The target is an NTF2-related export protein from Mortierellaceae, possibly a single domain of it. Its site combines largely hydrophobic helix and strand surfaces with two loops that offer backbone hydrogen bonds.

Target sequence: MSDPLRAHIEIAATAADQFMNVYYNLHDTKREFLGRLYRDSSAILWNGNAYSGVKPFSEFIEKLPKSEHTVECYDAHPLPTADPNGAASLILNVSGTVQYKNEKSKRVFSQCFVLSMEGTSGTFYIWSDCFRFV

Starting nanobody (VHH): EVQLVESGGGLVQPGRSLTLSCAASGFRLVTYTAGWYRQAPGKQRELVAAIGIGSTDYADSVKGRFTISRDNAKNSIYLQMNSLRPEDTALYYCAARQFGFFEEETYWGQGTQVTVSS

Modelled complex:
Amino acid sequence: MSDPLRAHIEIAATAADQFMNVYYNLHDTKREFLGRLYRDSSAILWNGNAYSGVKPFSEFIEKLPKSEHTVECYDAHPLPTADPNGAASLILNVSGTVQYKNEKSKRVFSQCFVLSMEGTSGTFYIWSDCFRFV
Amino acid sequence: EVQLVESGGGLVQPGRSLTLSCAASGFRLVTYTAGWYRQAPGKQRELVAAIGIGSTDYADSVKGRFTISRDNAKNSIYLQMNSLRPEDTALYYCAARQFGFFEEETYWGQGTQVTVSS
């Protein structure tokens, strides 16, 4: 395996682990900070509803009831082609359940992220987020 | 135990070239963004070149003359400095920061002096 391919795999694994340690806990306990993971350019689809820009999406998620996410499984894989700007990208598929404060039953969800590094800064962000109750 | 050690600085005549090296120890550079900064006497430290994953960025004053590169097998980054000018005289620092979703701490080397004079 060439050195460049190994680097992409290692970076993807590192980014995915960091993301999974943070995202759902942030969503559940410090939701007001969730928007920091996104950019105005992020492509966001939530149960078929598109959001353009961090502010409209943040306003939407702040109105959701208090939640408790439980991740059942996830898979991460580096994307076959590099970001045109040379940044590393990975796809991250998550399955789990979410319990909303005012609901008796948990909802099953599926969520797919594309995570990308912003230039040379070393900061990853959510390039794409597709969430759906299943 | 994290260390960045620069080498390759020295005194050179204008128009000549130098290659700076920065060796990392105590961590794997492959999961870090890294770069070179410089500080001339009485001035603030400024970015010279940065390298991420497949991407590079350069200060306008060095574009076309300097090239940053990374060798993950040697756990090192390099700065090839061509067509050196007296205004490139500075203490050059290697820096690295781990990839993440929030700001991570930046590690710095001790610096290597580059002096360009006739």
């Amino acid at each position: 395996m060439s050195d460049p391919l190994r680097a992409h795999i290692e970076i993807a694994a590192t980014a995915a682990d960091q993301f999974m340690n943070v995202y759902y806990n942030l969503h559940d306990t410090k939701r007001e900070f969730l928007g920091r993971l996104y950019r105005d350019s992020s492509a966001i689809l939530w149960n078929g509803n598109a959001y353009s820009g961090v502010k409209p999406f943040s306003e939407f998620i702040e109105k959701l009831p208090k939640s408790e996410h439980t991740v059942e499984c996830y898979d991460a894989h580096p994307l076959p082609t590099a970001d045109p700007n040379g940044a590393a990208s990975l796809i991250l598929n998550v399955s789990g359940t979410v319990q909303y404060k005012n609901e008796k039953s948990k909802r099953v969800f599926s969520q797919c992220f594309v995570l990308s590094m912003e230039g040379t800064s070393g900061t990853f962000y959510i390039w794409s987020d597709c969430f759906r109750f299943v | 135990e994290v260390q960045l050690v620069e080498s390759g600085g020295g005194l050179v005549q204008p128009g000549r070239s130098l290659t700076l090296s920065c060796a990392a120890s105590g961590f794997r550079l492959v999961t870090y963004t890294a770069g070179w900064y410089r500080q001339a006497p009485g001035k603030q430290r400024e970015l010279v070149a940065a390298i991420g994953i497949g991407s590079t960025d350069y200060a306008d004053s060095v574009k076309g003359r300097f090239t940053i590169s990374r060798d993950n097998a040697k756990n090192s980054i390099y700065l090839q400095m061509n067509s050196l000018r007296p205004e490139d005289t500075a203490l050059y620092y290697c820096a690295a920061r781990q990839f993440g979703f929030f700001e991570e701490e930046t590690y710095w080397g001790q610096g290597t002096q580059v002096t360009v004079s006739s």

Numbering is sequential along each chain and follows no antibody scheme. All structures and outcomes here are computed predictions, untested by experiment.

The first candidate changes the binder's arginine 28 to tyrosine in CDR1 and glycine 52 to asparagine in CDR2. Arg28 forms a salt bridge with target Glu10, while Gly52 grazes target Met117 and Thr120. The model suggests looser binding than for the starting design, which remains the running best. No reliable pose emerges; the lost charge pair or crowding at 52 could be responsible.

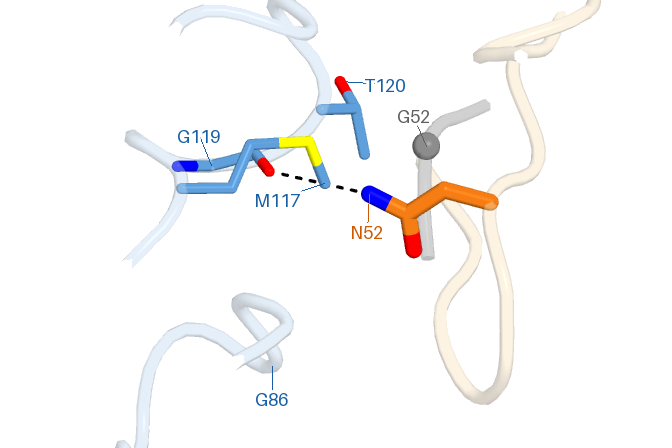
Glycine 52 to asparagine, with the old residue gray, the new orange, and target Gly86, Met117, Gly119 and Thr120 blue. Dashes in these pictures mark polar contacts in a single prediction; the text counts only contacts that most of the models share.

In CDR3, phenylalanine 99 to methionine replaces a ring lying against target Ile11, Met117, Gly122 and Phe124. Predicted binding is level with the running best, so Phe99 stays. Methionine keeps those contacts and the backbone hydrogen bond to target Gln18, suggesting that the ring is dispensable.

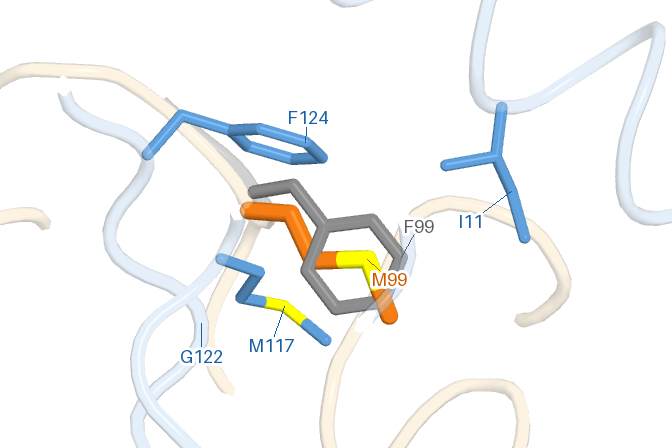
Phenylalanine 99 to methionine, with target Ile11, Met117, Gly122 and Phe124.

Phenylalanine 101 to tyrosine alters a CDR3 ring nestled among target Phe19, Leu37, Leu115, Phe124 and Tyr125. The binder is predicted to underperform the running best by a wide margin. Its pose is uncertain, but burying a hydroxyl in this hydrophobic pocket is probably costly.

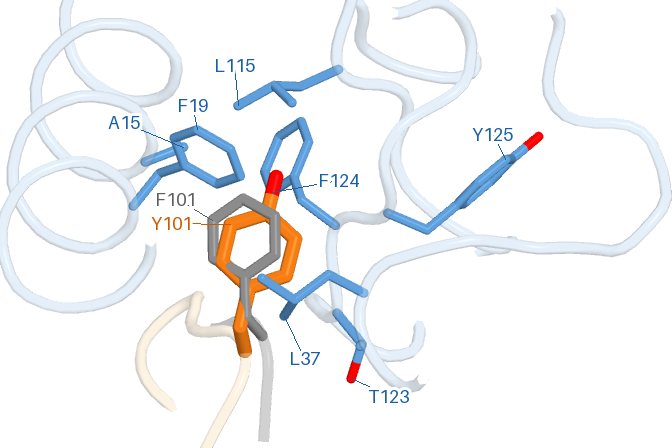
Phenylalanine 101 to tyrosine, with target Phe19, Leu37, Leu115, Phe124 and Tyr125.

Threonine 33 to leucine changes a CDR1 residue that hydrogen-bonds to the target's Thr120 backbone and touches its Gly122. This replacement weakens predicted binding. The model cannot place the binder with confidence; leucine may be too bulky beside this loop, and it lacks the hydroxyl.

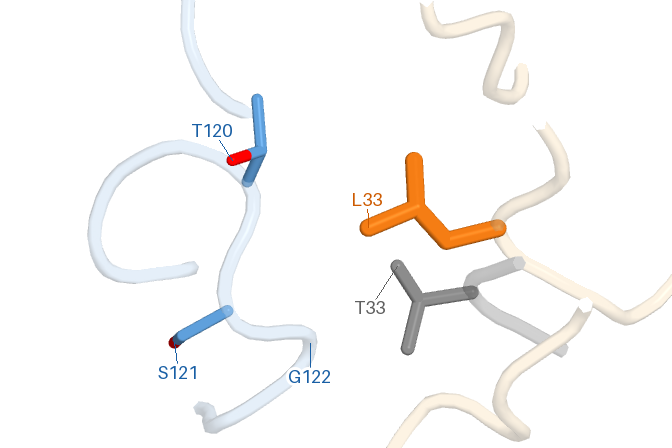
Threonine 33 to leucine, with target Thr120, Ser121 and Gly122.

The next candidate pairs serine 55 to tyrosine in CDR2 with glycine 100 to serine in CDR3. Ser55 hydrogen-bonds to the backbone of target Gly119, and Gly100 bonds backbone to backbone with target Gly122 and Phe124. The takeaway is that predicted binding deteriorates sharply. No dependable pose results, and either added side chain could be crowding the target.

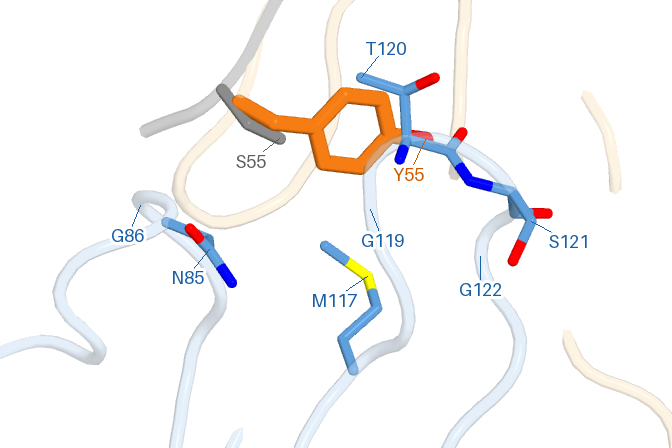
Serine 55 to tyrosine, laid onto the earlier design's pose, with target Asn85, Gly86, Gly119 and Thr120.

Isoleucine 53 to valine shortens a CDR2 side chain touching target Ile11, Ala88 and Met117. Set against the running best, its computed binding is superior, and Val53 is carried forward. Valine retains target Ile11 and Ala88 and trades Met117 for His8, so a smaller branched residue may seat more easily.

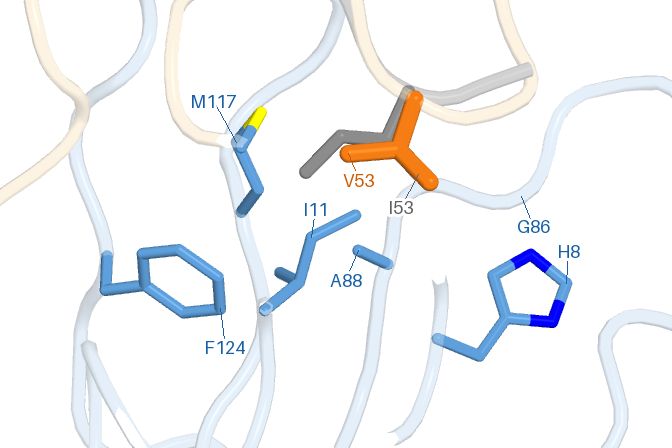
Isoleucine 53 to valine, with target His8, Ile11, Ala88 and Met117.

Valine 30 to isoleucine and threonine 33 to aspartate come together in CDR1. Val30 rests on target Ala7 and Glu10; Thr33 bonds to the target's Thr120 backbone and touches its Ser121 and Gly122. Modeling suggests much looser binding than for the running best. There is no trustworthy pose, so either a charge pressed against the target loop or extra bulk at 30 could be the cause.

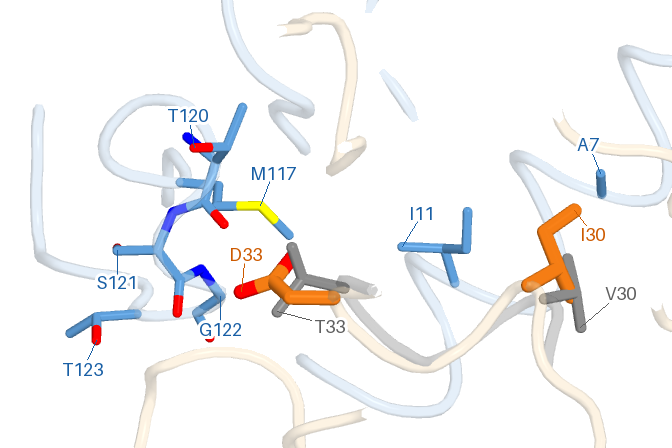
Valine 30 to isoleucine and threonine 33 to aspartate, laid onto the earlier design's pose, with target Ala7, Ile11, Thr120 and Gly122.

Alanine 50 to asparagine and isoleucine 51 to valine change CDR2 residues that only brush target Thr120. The prediction places the pair level with the running best, and neither is kept. Asn50 packs against that threonine and hydrogen-bonds to its backbone and side chain, while Val51 stays peripheral. The new bonds may merely repay the cost of shedding water.

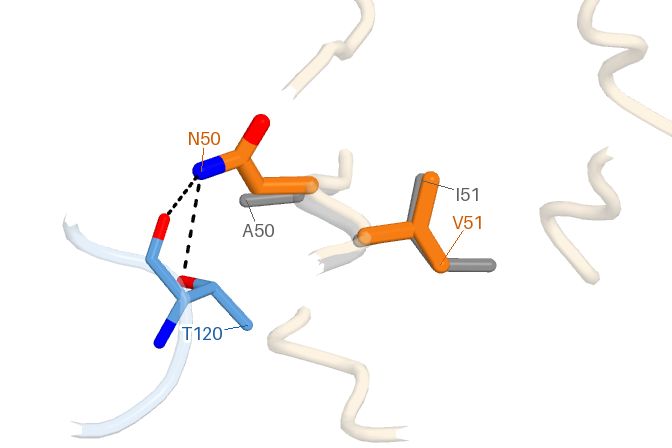
Alanine 50 to asparagine and isoleucine 51 to valine, with target Thr120.

Serine 55 to glutamate accompanies glutamate 104 to arginine in CDR3. Ser55 bonds to the target's Gly119 backbone, and Glu104 has no lasting contact. This candidate is predicted to outperform the running best, and both replacements are carried forward. Glu55 lies against target Gly86 and Ala87, bonding to the Asn85 and Ala87 backbones, while Arg104 skims target Gln18. Binder Phe102 gains target Leu26, but Val53 loses target Ala88, and Phe101 loses target Leu115 and Tyr125. Engaging this other loop may help, though neither replacement is tested alone.

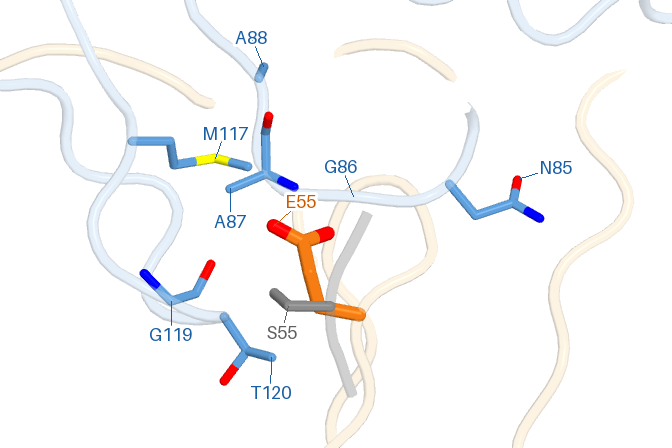
Serine 55 to glutamate, with target Asn85, Gly86, Ala87 and Gly119.

Valine 53 to threonine puts a hydroxyl on a side chain touching target His8 and Ile11. It leaves predicted binding as is, and Val53 stays. Threonine contacts target Ile11 and Ala88, and its similar shape suggests that size matters more than polarity here.

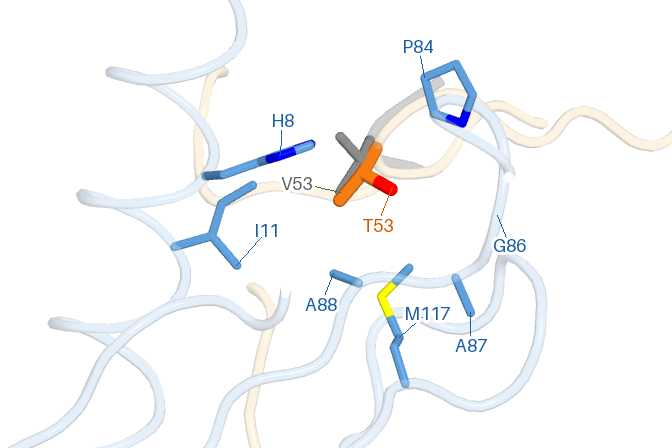
Valine 53 to threonine, with target His8, Ile11 and Ala88.

Glycine 100 to lysine adds a long, charged side chain where the binder's backbone pairs with target Gly122 and Phe124. Here predicted binding deteriorates greatly. The pairing survives, but binder Thr31 loses target Thr14, and binder Thr33 and Arg97 both lose target Ser121. Accommodating lysine may displace the neighboring contacts.

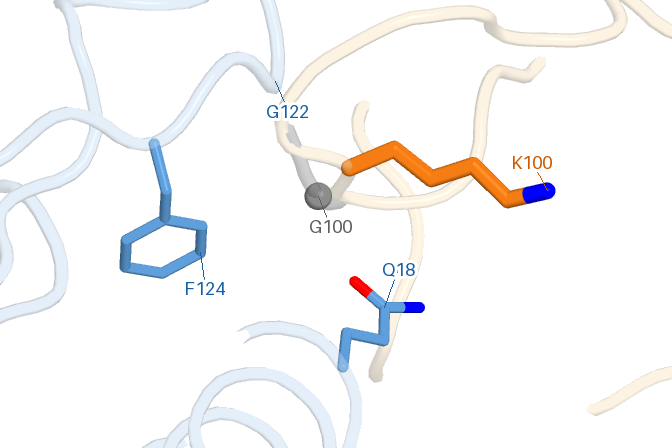
Glycine 100 to lysine, with target Gln18, Gly122 and Phe124.

Glutamate 55 to glutamine neutralizes the residue lying along target Asn85, Gly86 and Ala87. Its computed binding is indistinguishable from that of the running best, so Glu55 stays. Glutamine turns to target Gly119 and Thr120, bonding to the Gly119 backbone. The charge seems unnecessary, and either loop may serve as a partner.

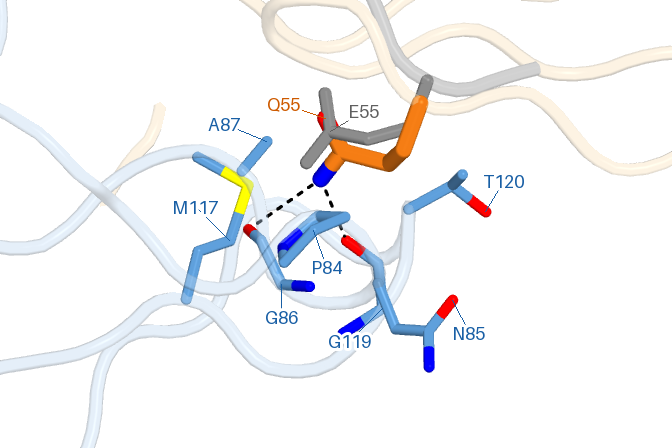
Glutamate 55 to glutamine, with target Asn85, Ala87, Gly119 and Thr120.

Threonine 31 to valine removes a CDR1 hydroxyl beside target Glu10, Ile11 and Thr14. The modeled complex suggests no real change in binding, and Thr31 stays. Valine touches the same residues, so shape probably matters most; elsewhere, binder Glu55 loses its backbone bond to target Asn85.

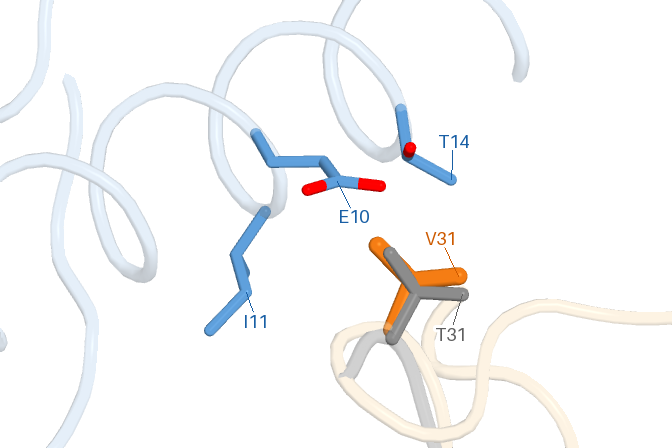
Threonine 31 to valine, with target Glu10, Ile11 and Thr14.

Phenylalanine 99 to methionine returns, now alongside Val53, Glu55 and Arg104, with the ring still contacting target Ile11, Met117, Gly122 and Phe124. The prediction places it above the running best, and Met99 is carried forward. It keeps target Ile11, Met117 and the Gln18 bond but releases Gly122 and Phe124. Binder Thr33 and Ala50 settle against target Thr120, with Thr33 giving up its hydrogen bond. Methionine's flexibility may suit the altered surroundings, though the contacts do not clearly explain why it was neutral earlier.

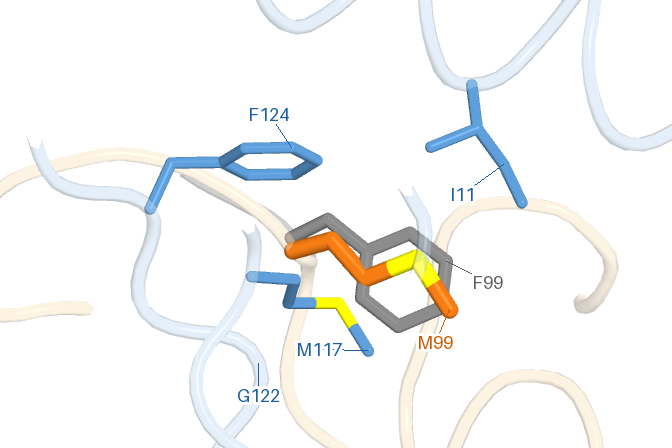
Phenylalanine 99 to methionine, beside target Ile11, Met117, Gly122 and Phe124.

Glycine 100 to alanine adds a methyl group at the backbone pairing with target Gly122 and Phe124. The binder is predicted to fall far short of the running best. The pairing persists, but binder Met99 loses its bond to target Gln18, and binder Arg104 loses one it has by now formed to target Gly122. The loop may need glycine's small size or backbone freedom.

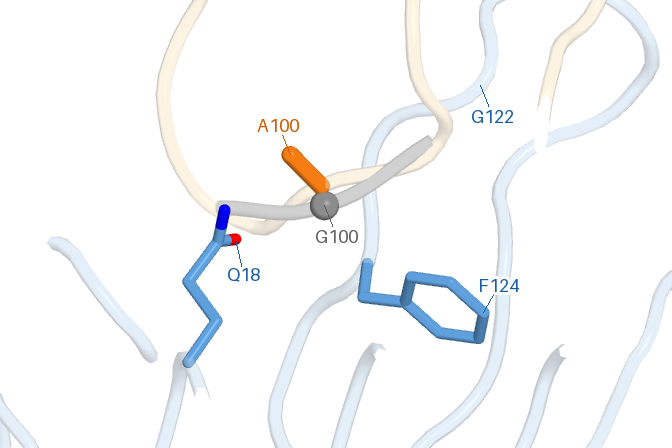
Glycine 100 to alanine, with target Gln18, Gly122 and Phe124.

Glycine 52 to tyrosine introduces a ring where CDR2 only grazes target Met117, Gly119 and Thr120. This greatly weakens predicted binding. Tyrosine contacts target Ile11, Ala87, Ala88, Met117 and Thr120, yet binder Val30 loses target Glu10, and binder Thr33 and Ala50 lose target Thr120. The ring plausibly acts as a wedge.

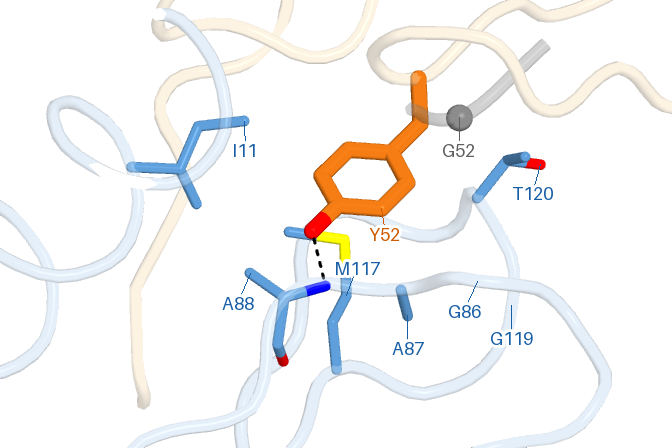
Glycine 52 to tyrosine, with target Ile11, Ala87, Ala88, Met117 and Thr120.

Glycine 100 to serine is combined with phenylalanine 101 to methionine. Gly100 pairs with target Gly122 and Phe124, while Phe101 sits among target Ala15, Gln18, Phe19, Leu37 and Phe124. Against the running best, computed binding is far inferior. Ser100 keeps the pairing and bonds to target Gln18, which loses its bond to binder Met99. Met101 touches target Phe19, Leu37, Phe124 and Tyr125. Losing glycine could suffice, as with alanine, but losing the ring may contribute.

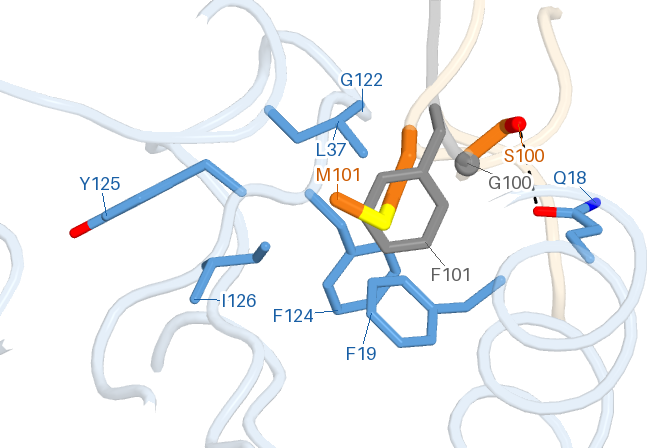
Glycine 100 to serine and phenylalanine 101 to methionine, with target Gln18, Phe19, Leu37, Gly122 and Phe124.

The best design overall carries isoleucine 53 to valine, serine 55 to glutamate, phenylalanine 99 to methionine and glutamate 104 to arginine. It is predicted to bind far better than the start, with a confidently modeled interface.

Final sequence: EVQLVESGGGLVQPGRSLTLSCAASGFRLVTYTAGWYRQAPGKQRELVAAIGVGETDYADSVKGRFTISRDNAKNSIYLQMNSLRPEDTALYYCAARQMGFFERETYWGQGTQVTVSS

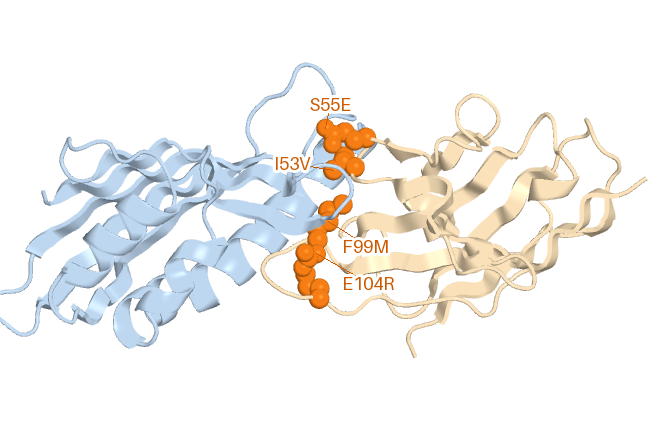
The whole final complex, target pale blue and binder pale orange, with side chains that differ from the start as orange spheres.

For this target, the predictions favor an interface built around CDR3. Binder position 100 calls for glycine, pairing with the target's Gly122 and Phe124 backbone, and 101 for phenylalanine against target Phe19, Leu37 and Phe124. At 99, methionine matches or beats phenylalanine, depending on the other residues. Binder Arg104 ends up hydrogen-bonded to target Gly122 and Thr123, though its own contribution is unresolved. Binder Phe102 covers target Val22, Leu26 and Leu37, and binder Arg97 bonds to target Ser121, but neither is varied.

In the other binder loops, the predictions favor a small branched residue at 53, glutamate or glutamine at 55, threonine or valine at 31, threonine at 33 and glycine at 52. The salt bridge from Arg28 to target Glu10 looks worth keeping, although no candidate isolates it. The replacements to avoid are a side chain at 100, a ring hydroxyl at 101, bulk at 52, and leucine or probably aspartate at 33. Added contacts alone do not ensure better predicted binding, especially when they displace existing ones.